The target is a helix-turn-helix transcriptional regulator from Streptococcus.

Target sequence: MTQENSLQHYISLRVRQLRLEKGISQEKLSEMADLSTKYIHNVENQHYNLKIQSLEKIMSALEVTPKEFFNFSSFDTENLLTLTDQLSSLPLDVQEQLTKAFITIVKQYDKK

Starting minibinder sequence: DDSFLNEEYVVDESGLSPEGRREVRRLLRLQEIMLLQARIEQAIVKQLVAQDDRPEAGRELLREWRRVARAELRALRARIAAVAA

Predicted complex (target, then binder):
């Protein structure tokens, strides 16, 4: 069940990252999302298997879309453009290795 | 339906200045990265949906993710078309 642990870990990290970017406490986010006072604390410490209905409240309180929440790299447009420029400066065989690694990760998730 | 992630997108570079061609190629590489990230995100969202006990909530989450992902891809392609014009 390493996948479920990995998924819950990812969700916990994204909630924490976005909350800190907004500069608010765990208790404040719980309040804004109309959830119990300790809810975000328990989410960030992986004490809950987060339900989608609760996640939707959290995303609304954080003012992010599902696409923004599930951004795998946490990259914005500027970082993606910088990454693109940096990749183009690498030897072609290194670029291919990095691309293959990303594709392998995607295939692992799709198979499950 | 996630067919938008697999659509081929081709740009005619033959009439572009060197600066225009470089910009188009930069944006096309950004598109490749965007599509790779979208496939990873889709896999994550689908796994979450499969675990949840409310299928209708899961379908809505995935639909909203798709709507935004498709809109972002269309916006990038519009930028590419504008540079290539």
């Amino acid at each position: 069940m390493t996948q479920e642990n990995s998924l819950q870990h990812y969700i916990s990290l994204r909630v924490r990252q976005l909350r800190l970017e907004k500069g608010i406490s765990q208790e404040k986010l719980s309040e804004m999302a109309d959830l119990s006072t300790k809810y975000i604390h328990n989410v960030e410490n992986q004490h809950y298997n987060l339900k989608i209905q609760s996640l939707e409240k959290i995303m609304s309180a954080l003012e992010v879309t599902p696409k923004e929440f599930f951004n795998f790299s946490s990259f914005d447009t500027e970082n993606l453009l910088t990454l693109t420029d940096q990749l183009s400066s690498l030897p072609l065989d290194v670029q291919e290795q990095l691309t293959k690694a990303f594709i392998t990760i995607v295939k692992q998730y799709d198979k499950k | 339906d996630d067919s938008f992630l697999n659509e081929e997108y081709v740009v005619d570079e033959s009439g572009l200045s060197p600066e225009g061609r470089r910009e188009v190629r930069r944006l096309l590489r950004l598109q490749e990265i965007m599509l790779l990230q979208a496939r990873i995100e889709q896999a994550i969202v689908k796994q979450l949906v499969a675990q949840d006990d409310r299928p209708e909530a899961g379908r809505e989450l995935l639909r909203e993710w798709r709507r935004v992902a498709r809109a972002e891809l269309r916006a990038l392609r519009a930028r590419i078309a504008a540079v290539a014009a």

All structures and outcomes here are computed predictions, plausible but untested by experiment.

## Step 1: L36M/E41K/V49M/W65F

After L36M/E41K/V49M/W65F, the predicted affinity is lower, so the starting design remains the current lead. Binder Glu41, in helix 1, forms a salt bridge with target Lys67 and a hydrogen bond to the backbone of target Phe72. A lysine there probably repels Lys67, but the variant cannot be placed reliably, and the other edits may contribute.

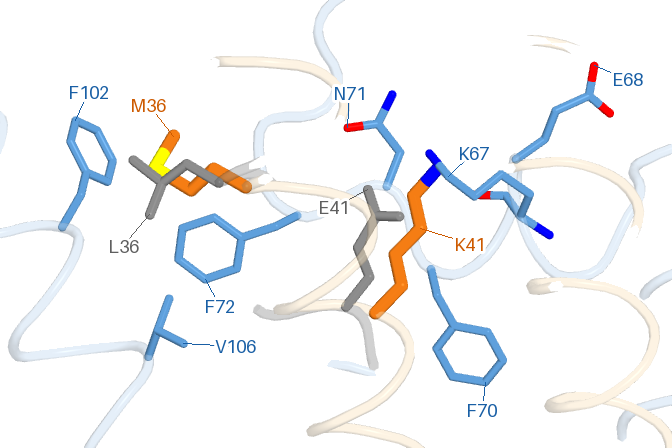
E41K and L36M overlaid on the earlier pose near target Lys67, Phe72 and Phe102, with old side chains gray, new ones orange and target residues blue. In every panel, a dashed line is a polar contact in that particular model; some don't hold up in repeat predictions, and the text doesn't count them.

## Step 2: I44M

Should I44M be adopted, the target is expected to be held more tightly. Binder Ile44, in helix 1, rests on target Tyr10 and Phe70. The longer, more flexible methionine keeps both and also reaches target Leu7 and Tyr109, which suggests that it fills this hydrophobic patch better. The edit is carried forward.

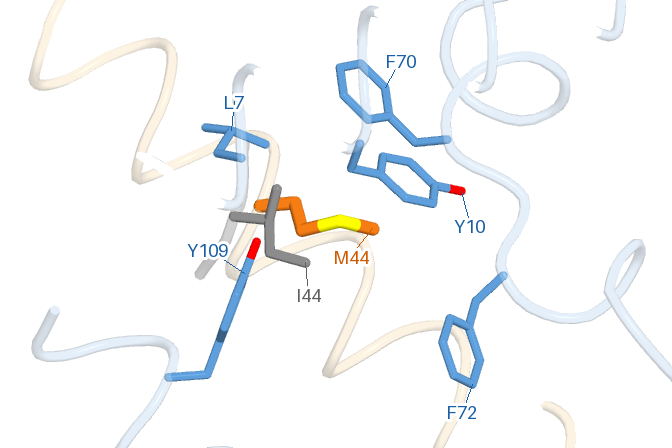
I44M among target Leu7, Tyr10, Phe70 and Tyr109.

## Step 3: Q37L/E41K/A57K/E60R

Let's talk about Q37L/E41K/A57K/E60R. It badly hurts predicted binding and is dropped. No trustworthy complex emerges, but binder Lys41 would again face target Lys67, and a long, charged side chain replaces binder Ala57 against target Ile52. Either could be costly.

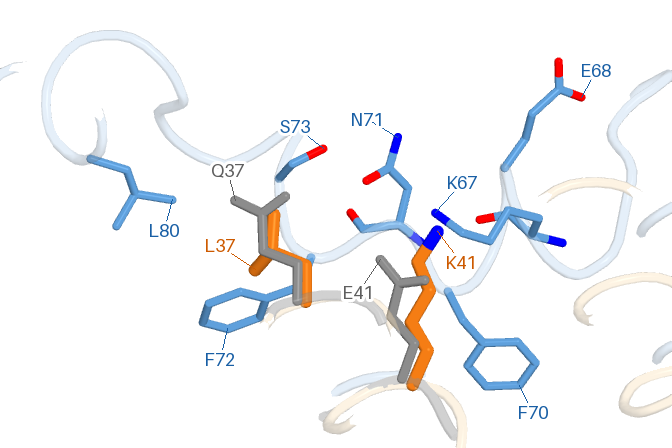
E41K and Q37L overlaid on the earlier pose near target Lys67, Phe72, Ser73 and Leu80.

## Step 4: L30M/E41I/L48V/V68D

Honestly, the L30M/E41I/L48V/V68D mutant looks like a large setback in the model and is not kept. Its position on the target is uncertain. Isoleucine cannot reproduce the salt bridge of binder Glu41, and valine has less reach than binder Leu48 toward target Leu7, Ile11 and Ile52, so both charge pairing and packing may suffer.

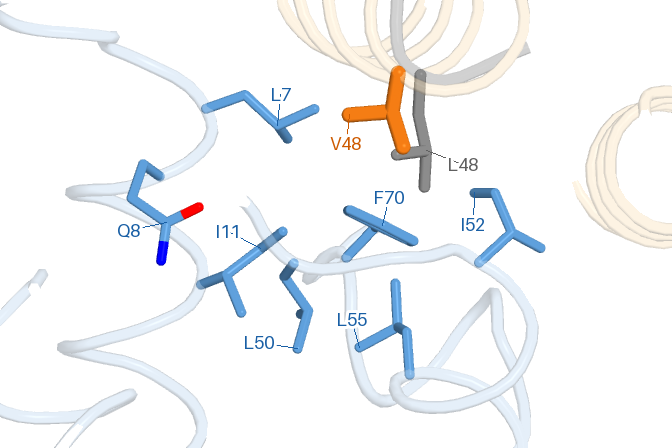
L48V near target Leu7, Ile11 and Ile52.

## Step 5: Q47I/G58W

Against the target, Q47I/G58W is predicted to make for a much worse binder, and the current lead stands. Binder Gln47 lies on target Leu7, while binder Gly58, in helix 2, just grazes target Ile52. There may be no room for tryptophan, although without a dependable pose neither edit can be singled out.

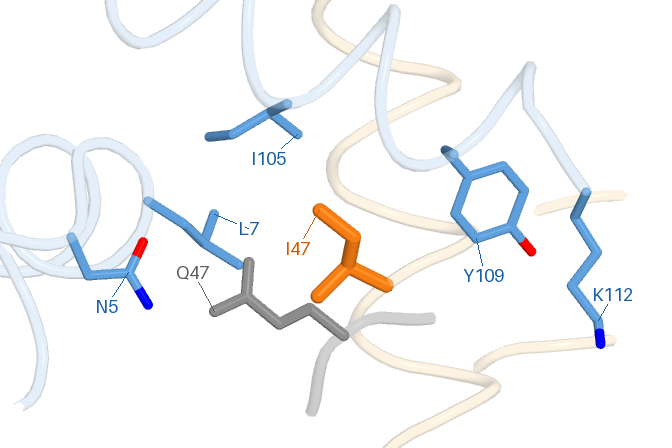
Q47I near target Asn5, Leu7 and Tyr109.

## Step 6: I40A/E60R

After I40A/E60R, the computed affinity is much higher, and both edits join the current lead. Binder Glu60, in helix 2, sits near the similarly negative target Glu56, and arginine turns that repulsion into a salt bridge. In helix 1, binder Ala40 keeps the contact with target Phe72 and gives up target Val106. Binder Gln37 and Met44 now touch Phe72 too, perhaps because alanine leaves them room.

The two edits share the credit. E60R also appears in step 3, where its companions may mask a benefit.

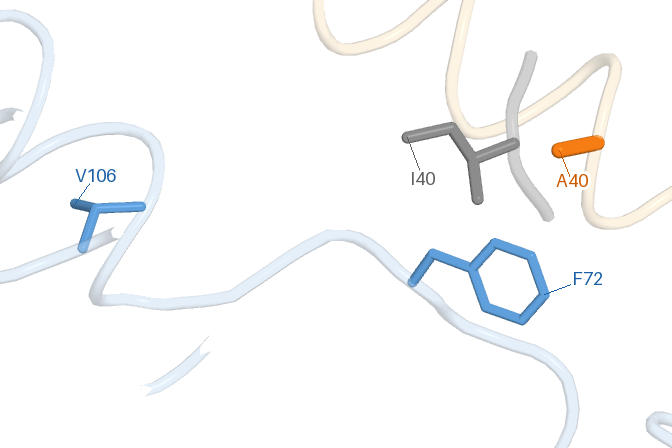
I40A beside target Phe72 and Val106.

## Step 7: R26V/V45F/D52I/A69K

Should R26V/V45F/D52I/A69K be adopted, the target is expected to be held far more weakly, so it is set aside. The model settles on no clear complex. Isoleucine lacks the polar group with which Asp52, in the binder's loop, can hydrogen-bond to the backbone of target Ile52. Binder Phe45 may also crowd target Phe70, and binder Lys69 may repel target Lys67.

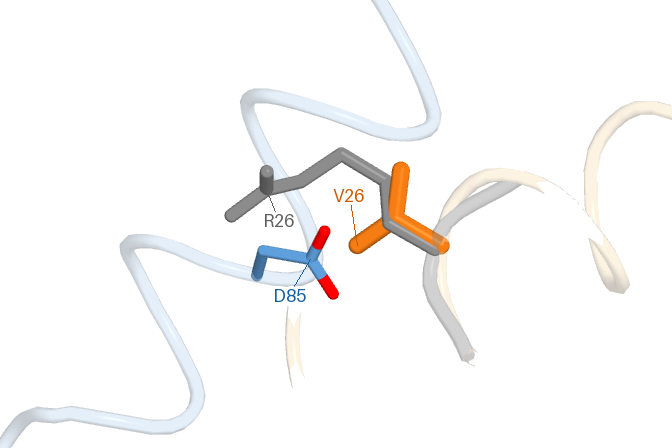
R26V overlaid on the earlier pose beside target Asp85.

## Step 8: L61M/V68R

Next comes L61M/V68R, which sharply hurts predicted binding and is dropped. In helix 2, binder Leu61 rests on target Ile52 and Pro66, and binder Val68 on target Lys67. Arginine would bring positive charge toward that lysine, and methionine may fit less snugly than leucine. Both ideas are tentative, since the variant has no reliable pose.

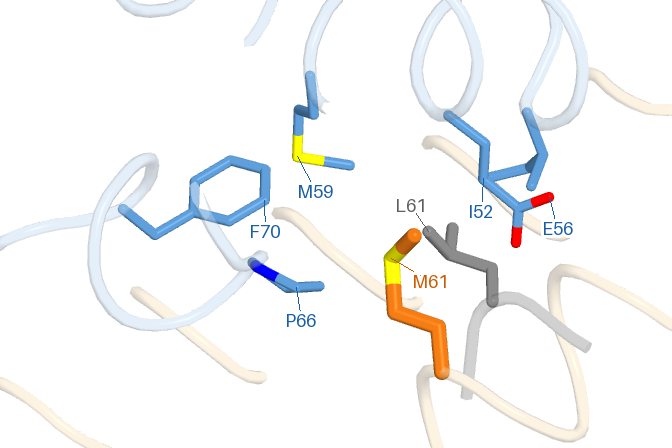
L61M near target Ile52, Met59, Pro66 and Phe70.

## Step 9: E41Q/R54D/R60A/L73R

The E41Q/R54D/R60A/L73R mutant looks like a long slide backward in the predictions, and the current lead stays. Binder Gln41 still hydrogen-bonds to target Lys67, but loses the salt bridge and the bond to the backbone of target Phe72. Binder Ala60 gives up the bridge to target Glu56. These losses are the likeliest cause, since binder Asp54 preserves a hydrogen bond to target Gln53 and binder position 73 makes no lasting contact either way.

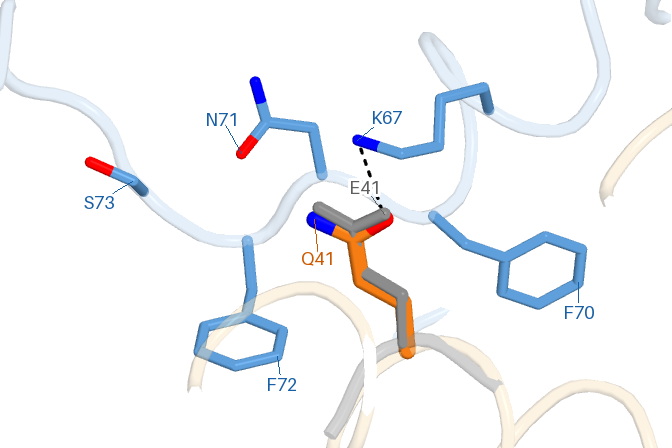
E41Q beside target Lys67, Phe70, Asn71 and Phe72.

## Step 10: Q37E/L48M/R54D/V68G

Against the target, Q37E/L48M/R54D/V68G makes for a better predicted binder, and all four edits are carried forward. Binder Met48 keeps target Leu7 and Ile52 and adds target Ile11, Leu50 and Leu55. It leaves target Phe70, which binder Leu61 picks up. Binder positions 37 and 54 keep their partners, while binder Gly68 only skims target Lys67. The methionine's broader hydrophobic contact is a plausible explanation, but no variant isolates it.

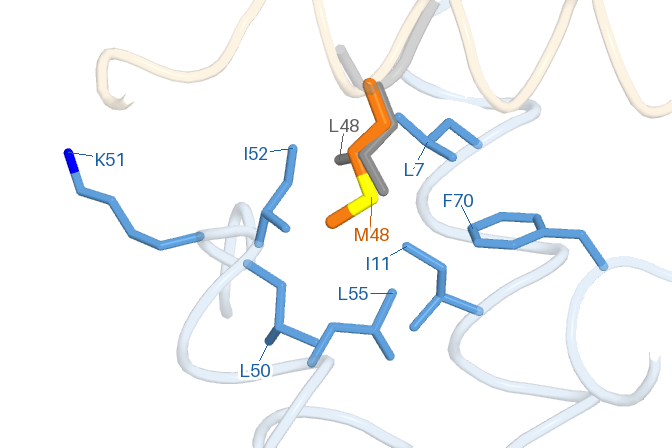
L48M among target Leu7, Ile11, Leu50, Ile52 and Leu55.

## Step 11: I33V/E72R

After I33V/E72R, the predicted affinity is about the same, and neither edit is kept. Binder Val33 retains target Thr77 but loses target Leu81. Replacing binder Glu72 with arginine turns a salt bridge with target Lys67 into a meeting of like charges. The contacts do not explain why this costs so little, but it suggests that not every charge near Lys67 matters equally.

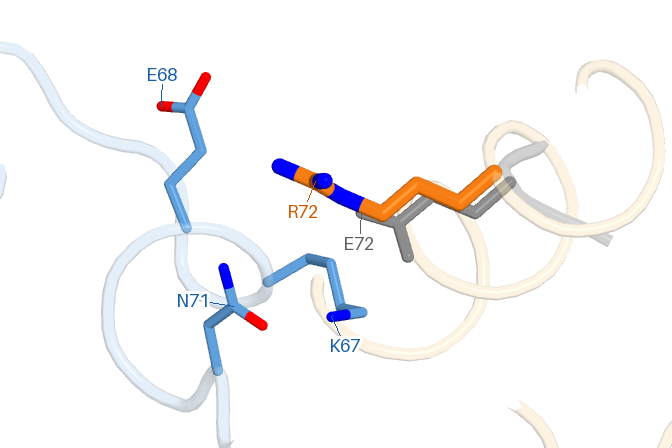
E72R near target Lys67, Glu68 and Asn71.

## Step 12: Q47E

Should Q47E be adopted, the target is expected to be held about as tightly, so the current lead keeps Gln47. Both side chains lean on target Leu7 from helix 1. Their shapes are nearly identical, and the added charge appears to find no partner.

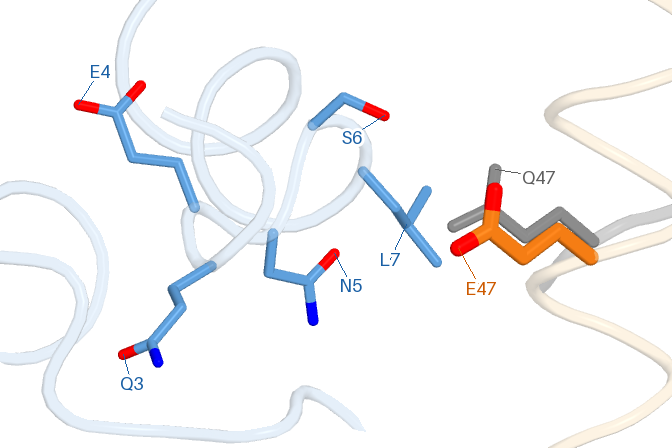
Q47E near target Gln3, Glu4 and Leu7.

## Step 13: E41W/Q47Y

Let's talk about E41W/Q47Y. It greatly hurts modelled binding and is dropped. Binder Trp41 lies against target Tyr10, Phe70 and Asn71, without the bridge to target Lys67 or the backbone bond to target Phe72. Binder Met44 loses Tyr10 and Phe70, as though displaced by the bulky ring. Binder Tyr47 touches target Glu4 instead of Leu7 and may add to the damage.

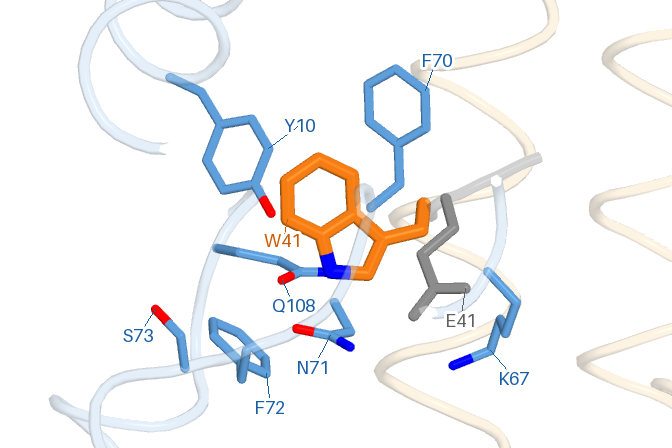
E41W among target Tyr10, Lys67, Phe70 and Phe72.

## Step 14: R26G

Honestly, the R26G mutant looks like a wash in the model and is not taken up. Binder Arg26, in helix 1, forms a salt bridge with target Glu78, whereas glycine only brushes target Thr84 and Ser88. Binder Leu30 and Ile33 lose some packing too, so this edge of the interface probably contributes little.

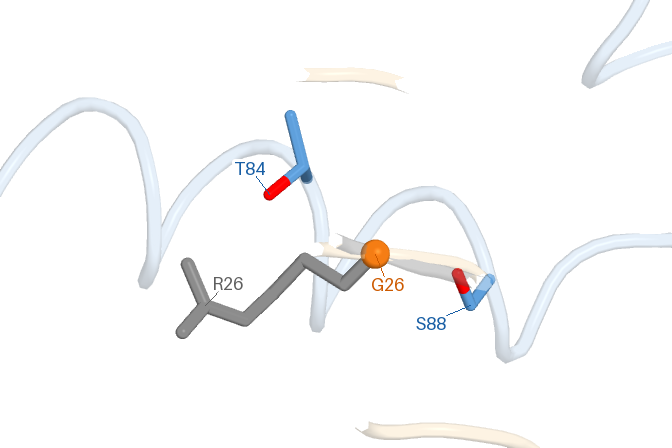
R26G near target Thr84 and Ser88, with the old binder overlaid on the new pose.

## Step 15: W65Y

Against the target, W65Y is predicted to make for an essentially unchanged binder, and Trp65 stays in the current lead. From helix 2, either ring covers target Pro66 and Lys67. Tyrosine trades a hydrogen bond to the backbone of target Phe70 for packing against that residue, apparently an even exchange.

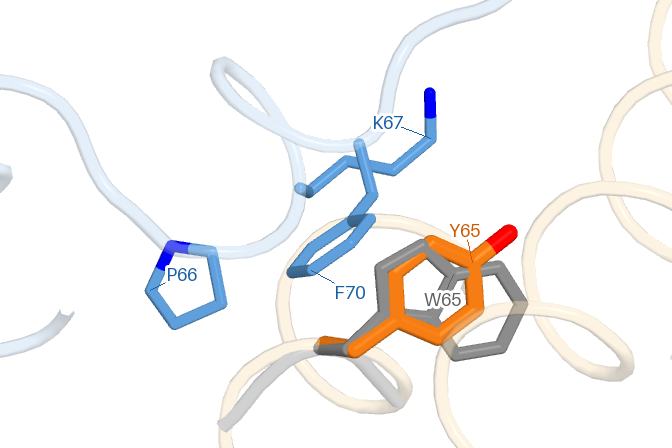
W65Y beside target Pro66, Lys67 and Phe70.

## Step 16: E37Q

After E37Q, the computed affinity is much the same, and the current lead keeps Glu37. Both residues sit against target Phe72 and Ser73, so charge seems unimportant here. Because this reverses one edit from step 10, that gain probably comes from among the other three.

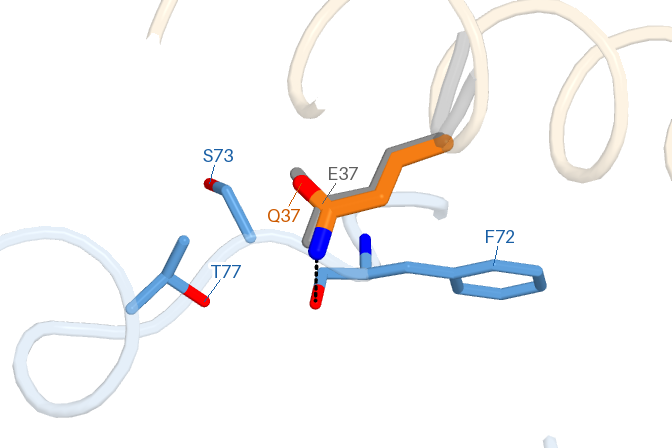
E37Q near target Phe72, Ser73 and Thr77.

## Step 17: D52W/E64F

With D52W/E64F, the target is expected to be held far more weakly, and the pair is dropped. Binder Asp52 hydrogen-bonds to the backbone of target Ile52, and binder Glu64 rests on target Pro66. As in step 7, a hydrophobic replacement for the aspartate may disrupt the loop's contact, but the pose is unresolved and E64F could share the blame.

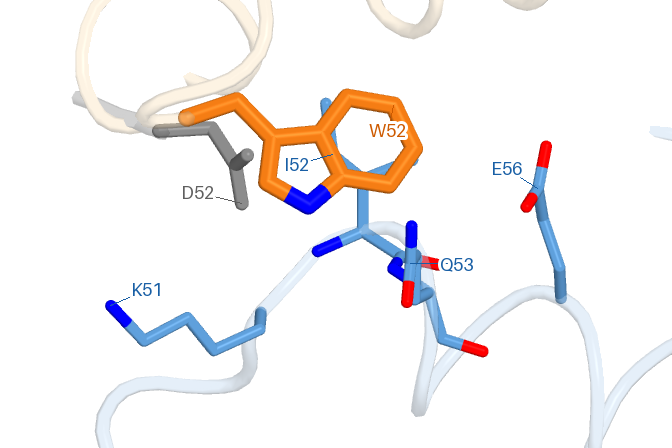
D52W overlaid on the earlier pose near target Lys51, Ile52 and Gln53.

## What this target wants

The best design overall comes from step 10. It carries Q37E/I40A/I44M/L48M/R54D/E60R/V68G, has a confidently modelled interface and is predicted to bind far better than the start.

Final sequence: DDSFLNEEYVVDESGLSPEGRREVRRLLRLQEIMLLEARAEQAMVKQMVAQDDDPEAGRRLLREWRRGARAELRALRARIAAVAA

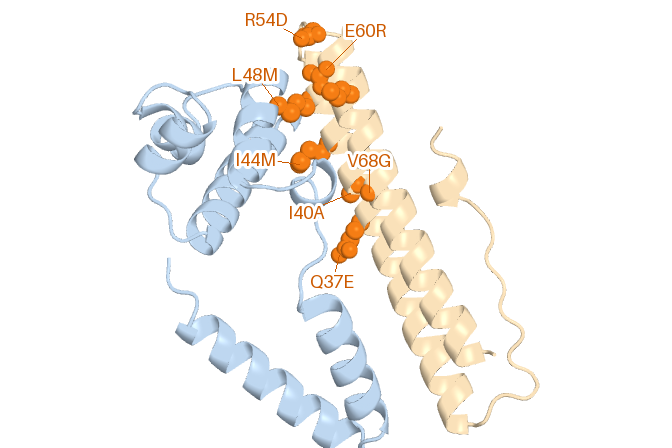
The final complex, with the target pale blue, the binder pale orange and side chains that differ from the start as orange spheres.

The predictions favor long, flexible hydrophobic side chains at the center of the interface. Binder Met44, the only edit to help when made alone, covers target Leu7, Tyr10, Phe70 and Phe72. Binder Met48 extends that surface toward target Ile11, Ile52 and Leu55. On the binder, a small residue at 40, leucine at 61 and tryptophan or tyrosine at 65 suit the surrounding packing.

Around this center, they favor specific polar partners: binder Glu41 for target Lys67 and the Phe72 backbone, binder Asp52 for the target's Ile52 backbone, and binder Arg60 for target Glu56. Every variant that replaces one of these fares worse, though always alongside other edits.

The predictions argue against losing those partners and, less certainly, against bulky residues at binder positions 45, 57 and 58 or positive charge at 68 and 69. Binder positions 26, 33, 37 and 72 tolerate some change, as does 47 with glutamate, so they look like the safest places to adjust other properties.